# Mutations in an antibody Fv against galt-1

The target is the beta-1,4-galactosyltransferase galt-1 of Caenorhabditis elegans. The site addressed here consists largely of loops, with contributions from helix and strand residues, and it mixes charged, polar and hydrophobic side chains.

Target sequence: KMSICVPALFGNGYDAKRIVEFIELNTLQGIEKIYIYTNQKELDGSMKKTLKYYSDNHKITLIDYTLPFREDGVWYHGQLATVTDCLLRNTGITKYTFFNDFDEFFVPVIKSRTLFETISGLFEDPTIGSQRTALKYINAKIKSAPYSLKNIVSEKRIETRFTKCVVRPEMVFEQGIHHTSRVIQDNYKTVSHGGSLLRVYHYKDK

Starting antibody Fv: VH: QVQLVESGGGVVQPGRSLRLSCAASGFTFSSYFMNWVRQAPGKGLEWVAVIWHEGEWEYYADSVEGRFTISRDNSKNTLYLQMNGLRAEDTAVYYCARELYETDLEFDYWGQGTLVTVSS VL: EIVLTQSPDFQSVTPKEKVTITCRASQRIGSYLHWYQQKPDQSPKLLIKEASESFSGVPSRFSGSGSGTDFTLTINSLEAEDAAAYYCHQHYQDPHTFGPGTKVDIK

Predicted starting complex, target first:
Amino acid sequence: KMSICVPALFGNGYDAKRIVEFIELNTLQGIEKIYIYTNQKELDGSMKKTLKYYSDNHKITLIDYTLPFREDGVWYHGQLATVTDCLLRNTGITKYTFFNDFDEFFVPVIKSRTLFETISGLFEDPTIGSQRTALKYINAKIKSAPYSLKNIVSEKRIETRFTKCVVRPEMVFEQGIHHTSRVIQDNYKTVSHGGSLLRVYHYKDK
Amino acid sequence: QVQLVESGGGVVQPGRSLRLSCAASGFTFSSYFMNWVRQAPGKGLEWVAVIWHEGEWEYYADSVEGRFTISRDNSKNTLYLQMNGLRAEDTAVYYCARELYETDLEFDYWGQGTLVTVSS
Amino acid sequence: EIVLTQSPDFQSVTPKEKVTITCRASQRIGSYLHWYQQKPDQSPKLLIKEASESFSGVPSRFSGSGSGTDFTLTINSLEAEDAAAYYCHQHYQDPHTFGPGTKVDIK
Repeated sequence: KMSICVPALFGNGYDAKRIVEFIELNTLQGIEKIYIYTNQKELDGSMKKTLKYYSDNHKITLIDYTLPFREDGVWYHGQLATVTDCLLRNTGITKYTFFNDFDEFFVPVIKSRTLFETISGLFEDPTIGSQRTALKYINAKIKSAPYSLKNIVSEKRIETRFTKCVVRPEMVFEQGIHHTSRVIQDNYKTVSHGGSLLRVYHYKDK
Repeated sequence: QVQLVESGGGVVQPGRSLRLSCAASGFTFSSYFMNWVRQAPGKGLEWVAVIWHEGEWEYYADSVEGRFTISRDNSKNTLYLQMNGLRAEDTAVYYCARELYETDLEFDYWGQGTLVTVSS
Repeated sequence: EIVLTQSPDFQSVTPKEKVTITCRASQRIGSYLHWYQQKPDQSPKLLIKEASESFSGVPSRFSGSGSGTDFTLTINSLEAEDAAAYYCHQHYQDPHTFGPGTKVDIK
């Protein structure tokens, strides 16, 4: 019913503990499959073991993604390639696909509703192919504490430039990192959600 | 039992400031989102602002954004609305309302309101 | 911003008769709509949540229906104490918005 596409691992802000938290918290929310694109040259041994464990236990689909060299813009273009591959892997299979990073969580506002129920409500209009929502930053000053989707303390400002999407994969022609660039038919739409039912929290260390 | 009591309303000149308070009792204040909703004399309801139960999300109507600030003090069971740069069109009865996020985001209890009149 | 419209603006209705109030949203909002009653000189009270669920303590003569863009509040047999303004409220998208209200009077 629901999947997550993580376009690429990069940077040194991700460790195995964060991957475990990401996978476990999203599984609790009803995510059935997480697609992870890795650049093997950027992963330490602990991370490789963690990803293998979850791949062997059918929680994730691990896709080997290694760039031959680095140039300006290659990281961005590499992310677009993984986004496109992940979109195609979900087309005709998955009802709703999320595109977000390991430190970002889509969270329903109504406590009594599951993530699936919330997303289904946002997509009640059958012509909607994509929902885009703004995010808020979560201060993660205590590095030893696990991430939590309860008792969240966030910054006041809503970030509108680095939005994240959930889509119906079969209705999307071109997906970007922060928006759906093109739907497959003119009568299908992309919409922005103002956050009353669904939020994105971005956990930052910096 | 459940009580929401607004205060701080009054007559002020345009451009001035007021701070409204809403004292809550009879329920666990920190378990609810809190809202301000206003009603101009003889008019309908207009939503003003919301603040989540831990203060982690705030959102404002376009008509007041940049001028009004919603806040809460869970240790005092009190909701606040700081209103700066007041205009004639802000004249209204201001209600606080609790929002039940555990079910359907309904405003299940409202205070009696406090009147703010902005006139020269 | 989602605009809600209500019809009619005003109704004068003989007691025991049926009252129908409609609310229309400028876009689809699923069933994310509540109805409130505001009696003269009183604060609003919740009647119906999520288009069709009666709130606790609301008389059975009040019912709601609809989804998508068109919603209806019905008072099956009007009582004198039902003279009030009635407002719809969408919580599908920020900012929350209300309809302009429908005033119902006796006779």

Numbering is sequential along each chain. Binder residues carry VH or VL, and residues without a prefix belong to the target. All structures and effects come from comparing computed models, and none is measured.

In the starting model, CDR-H3 runs along target residues I110 to R113, while CDR-H1 and CDR-H2 meet V109. CDR-L1 reaches G121 and E124, and CDR-L3 lies against the stretch from S192 to L197.

1. Would you rate VH W57Y as positive, negative or null for affinity? Negative, by prediction. The tryptophan, in CDR-H2, rests against I158, and with tyrosine the model cannot place the binder reliably. The smaller ring may cover this hydrophobic side chain less well. The starting design remains the running best.

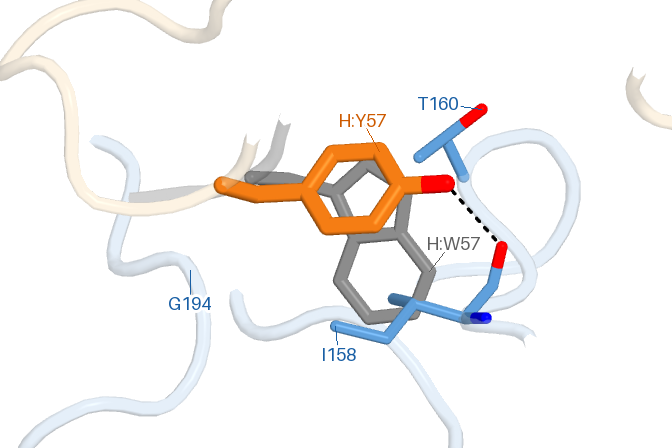
VH W57Y is shown near I158, T160 and G194, with the old side chain gray, the new one orange and target residues blue. These views use one predicted model apiece and draw its polar contacts as dashes; the text follows the consensus of the predictions, so the two can differ.

2. Should you expect VL D94K to leave binding intact, or change it? Expect a change for the worse. The aspartate, in CDR-L3, lies against G194 and S196, whereas the lysine variant has no dependable modelled position. A long, positive side chain may suit this loop poorly, though charge and shape cannot be separated here. The mutation is dropped.

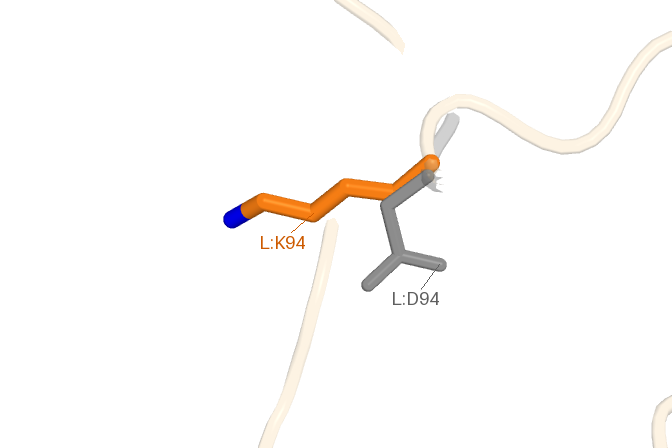
The old and new side chains of VL D94K are overlaid.

3. Is the Fv a worse binder after VL Y32Q than the running best? Yes, it is predicted to bind worse. This CDR-L1 tyrosine hydrogen-bonds to R113 and lies over G121 and L197. With glutamine, the arrangement of the complex becomes uncertain. An amide can still form hydrogen bonds, so the missing ring is a plausible cause, and tyrosine stays.

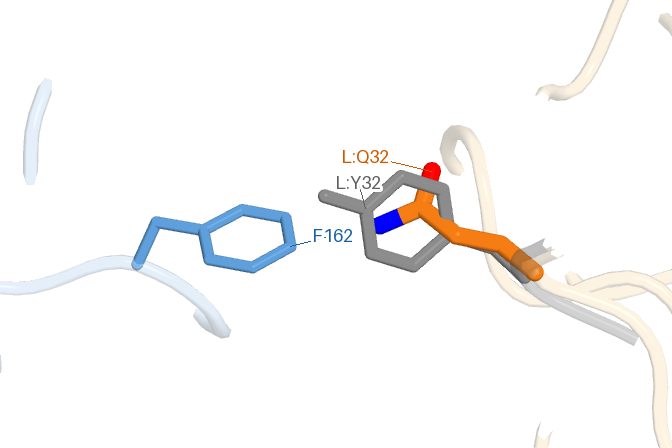
VL Y32Q is shown with F162, the old binder superimposed on the new pose.

4. Hypothetically, would VL D94Y make the Fv worse or better at binding the target? Better, according to the model. Where aspartate touches G194 and S196, tyrosine settles against G195 and S196. Glycines leave the backbone accessible, and a flat, uncharged ring probably covers such a surface better than either aspartate or lysine. VL D94Y is carried forward.

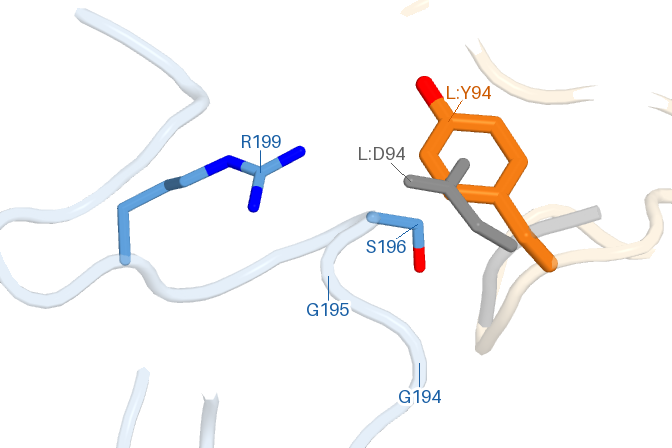
VL D94Y is shown beside G194, G195, S196 and R199.

5. Could VL H91S boost affinity for the target? No, it is predicted to reduce binding sharply. The CDR-L3 histidine has a backbone hydrogen bond with S196, and the serine variant yields no trustworthy complex. That bond does not obviously require histidine, so the loss may reflect a need for side-chain bulk to support the loop. The running best is unchanged.

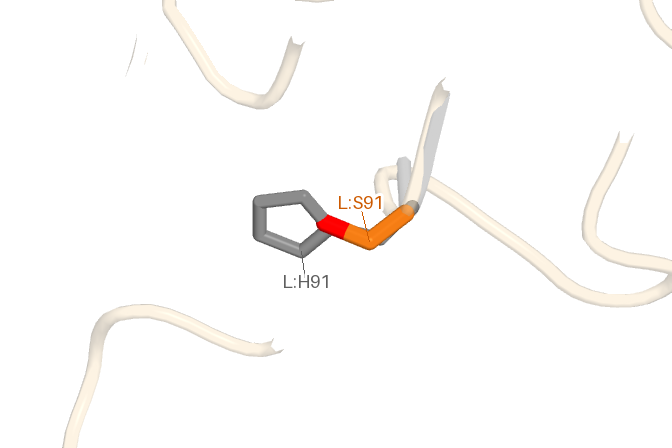
VL H91S is seen in close-up.

6. If the running best acquires VL G30H, which direction does binding move? Steeply downward, in the prediction. The CDR-L1 glycine only grazes E124, and with histidine the binder's placement is unresolved. So slight a contact explains little, but glycine fits tight spaces and backbone angles that other residues resist, and either could matter here. Glycine is kept.

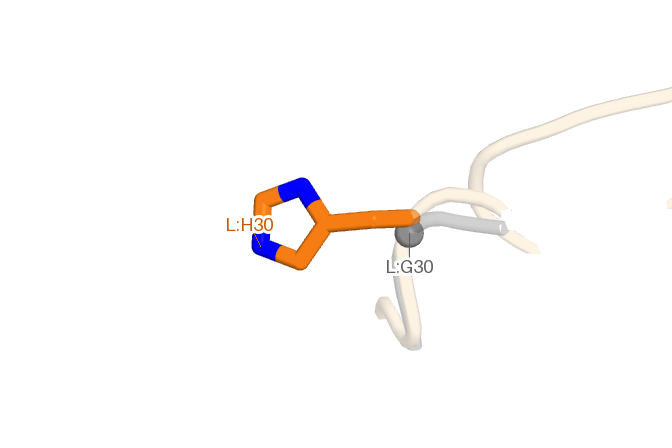
The two residues of VL G30H are overlaid.

7. Is VL H91W positive, negative or null for affinity? Strongly negative, as modelled. Histidine has its backbone hydrogen bond with S196, while no reliable contacts can be assigned to tryptophan. Taken with the serine result, this suggests a size window, with serine too small and the fused rings too large. The mutation is set aside.

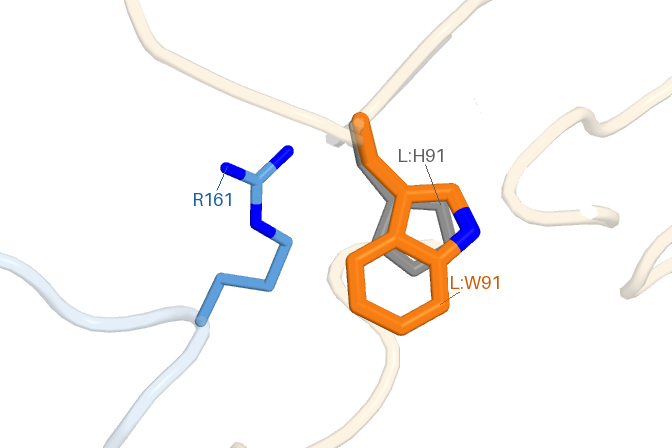
VL H91W is shown with R161, the old binder superimposed on the new pose.

8. With VL Y94 now present, should you expect VH W57Y to leave binding intact, or change it? Expect it to change much for the worse. In the running best, the tryptophan contacts K136, I158 and R199, and tyrosine again leaves the docking uncertain. The broad indole probably spans the isoleucine and the long basic side chains in a way that a single ring cannot. Tryptophan stays.

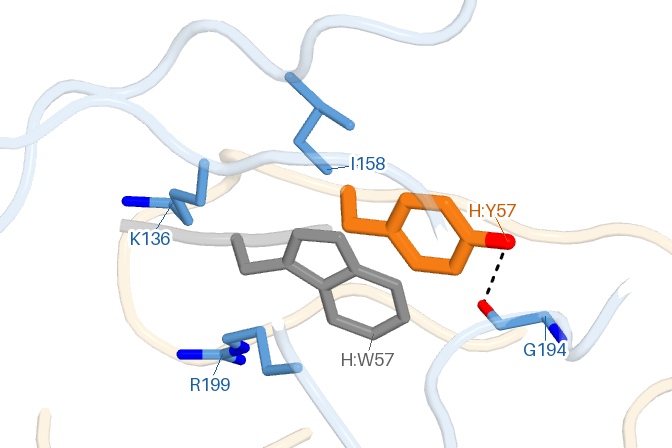
VH W57Y is shown among K136, I158, G194 and R199.

9. Is the Fv a worse binder after VL H91Y than the running best? No, it is predicted to bind better. The backbone hydrogen bond with S196 is present before and after, so the contacts do not explain the gain. Tyrosine may fill the available space better than serine or histidine without the width of tryptophan. VL H91Y joins VL D94Y in the running best.

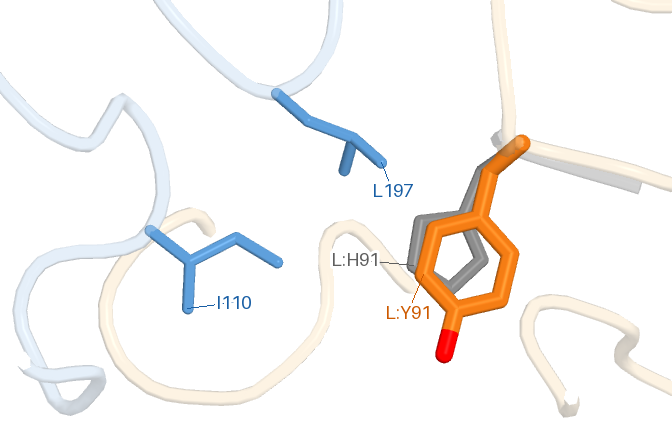
VL H91Y is shown near I110 and L197.

10. Hypothetically, would VL R28Q make binding worse or better? Far worse, by prediction. This CDR-L1 arginine forms a salt bridge with E124 and leans on D125, and the glutamine variant cannot be positioned with confidence. A shorter, neutral side chain presumably gives up the attraction to this acidic patch. Arginine is retained.

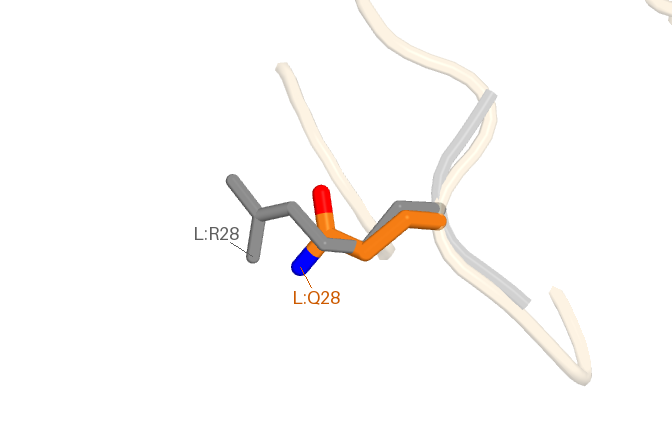
VL R28Q is seen in close-up.

11. Could VL Q93H boost affinity for the target? No, predicted binding stays about level. Histidine keeps the backbone hydrogen bond between this CDR-L3 position and S196, and adds packing against H193. Elsewhere, VH Y59 gains a hydrogen bond to R199, VL Y92 meets L197 and VL H96 meets S196, but VH E102 loses its salt bridge with K111. These changes may offset one another, and the mutation is not carried forward.

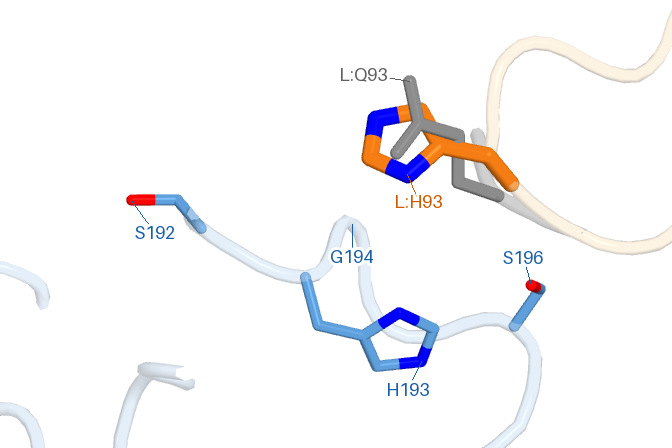
VL Q93H is shown beside S192, H193, G194 and S196.

12. If the running best acquires VL Q93N, which direction does binding move? Upward, in the model. In place of glutamine's backbone hydrogen bond with S196, asparagine bonds to the backbone of S192 and G194, and both bonds to and rests against H193. Nearby, VL H96 gains a hydrogen bond to S196 as VL Y92 loses its backbone bond to that residue. The shorter amide seems to match the polar groups of this stretch better than glutamine or histidine does. VL Q93N enters the running best.

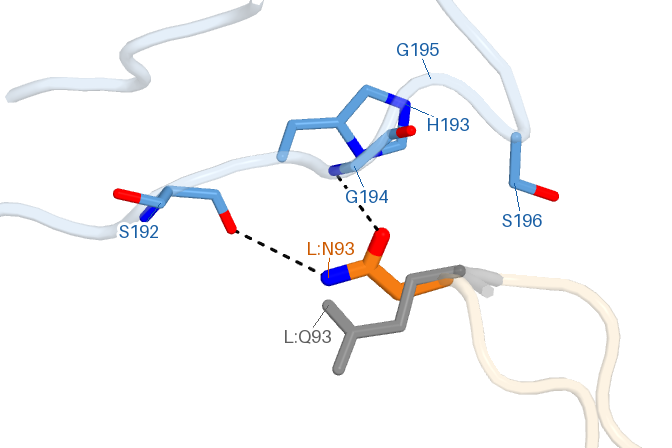
VL Q93N is shown along the target stretch from S192 to S196.

13. Would you rate VL Y32W as positive, negative or null for affinity? The computed effect is negative. Tryptophan preserves the packing against R113, G121 and L197 and also reaches I110, but it lacks tyrosine's hydrogen bond to R113. The bond from VL H96 to S196 disappears too, although VH E56 now touches V153, VH Y59 touches I158 and VL Y91 touches L197. Extra packing apparently does not repay the lost hydrogen bonds. Together with the glutamine result, this suggests that both ring and hydroxyl matter, and tyrosine stays.

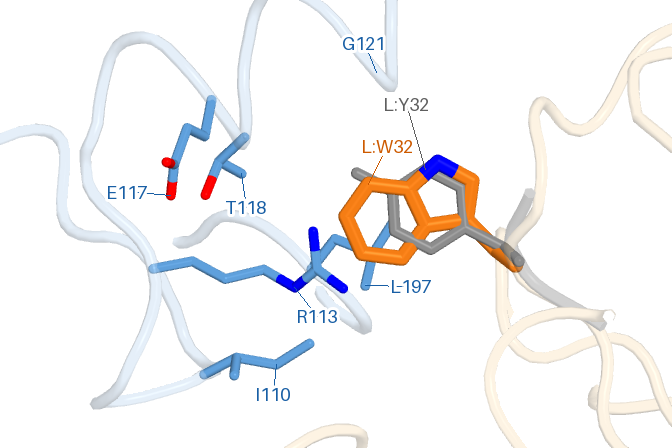
VL Y32W is shown among I110, R113, E117, T118, G121 and L197.

14. Should you expect VL Y94S to leave binding intact, or change it? Expect a large change for the worse. Tyrosine covers G195 and S196, whereas serine leaves the model without a convincing binding arrangement. Aspartate, lysine and serine all fare worse than tyrosine here, which supports the inference that this surface suits a broad ring. Tyrosine is kept.

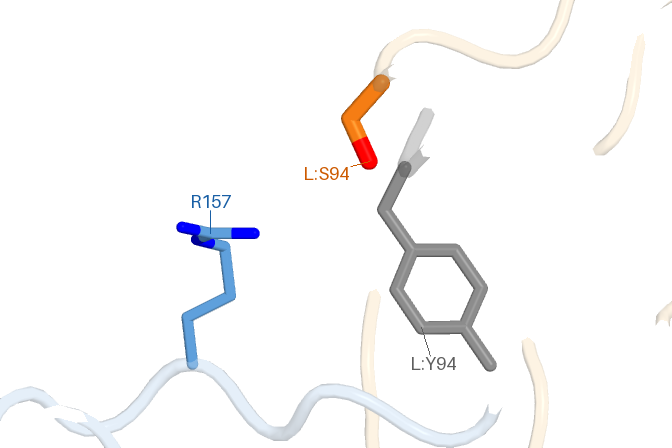
VL Y94S is shown with R157, the old binder superimposed on the new pose.

The best design overall comes from trial 12 and carries VL H91Y, VL Q93N and VL D94Y, all in CDR-L3. It is predicted to bind far better than the starting design, and its interface is modelled with confidence.

Final sequence: VH: QVQLVESGGGVVQPGRSLRLSCAASGFTFSSYFMNWVRQAPGKGLEWVAVIWHEGEWEYYADSVEGRFTISRDNSKNTLYLQMNGLRAEDTAVYYCARELYETDLEFDYWGQGTLVTVSS VL: EIVLTQSPDFQSVTPKEKVTITCRASQRIGSYLHWYQQKPDQSPKLLIKEASESFSGVPSRFSGSGSGTDFTLTINSLEAEDAAAYYCHQYYNYPHTFGPGTKVDIK

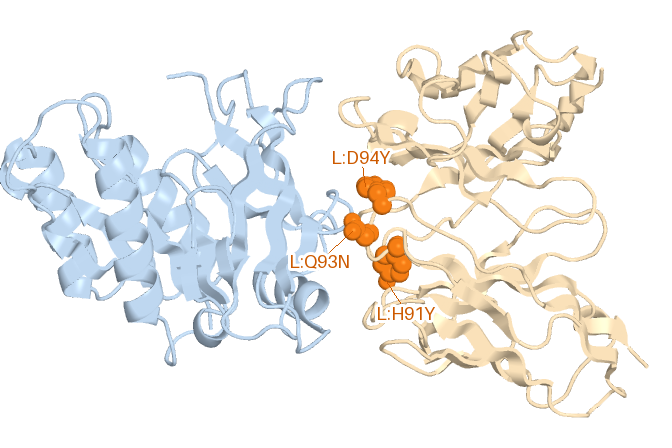
The whole final complex is shown with the target pale blue, the binder pale orange and the side chains that differ from the start as orange spheres.

Against this target, the predictions favor a CDR-L3 fitted closely to the stretch from S192 to S196. That means tyrosine at VL 94 to cover G195 and S196, asparagine at VL 93 to hydrogen-bond with H193 and the neighbouring backbone, and tyrosine at VL 91, perhaps for its fit. Outside that loop, they favor arginine at VL 28 opposite E124 and D125, glycine at VL 30, tyrosine at VL 32 to pack and bond with R113, and tryptophan at VH 57 against I158 and R199.

The rest of the modelled interface is not probed by these trials. VH F33 and VH W52 cover V109, VH L105 meets I110, CDR-H3 makes backbone hydrogen bonds with K111 and S112, and VL Y92 engages L122 and Q131. The acidic VH D104 and VL E50 pair with R113.

The predictions disfavor shrinking the aromatic side chains at VH 57, VL 32, VL 91 or VL 94, placing aspartate or lysine at VL 94, neutralizing VL 28 or adding bulk at VL 30. They also disfavor tryptophan at VL 32 or VL 91, so a larger ring or more contact does not by itself improve predicted binding.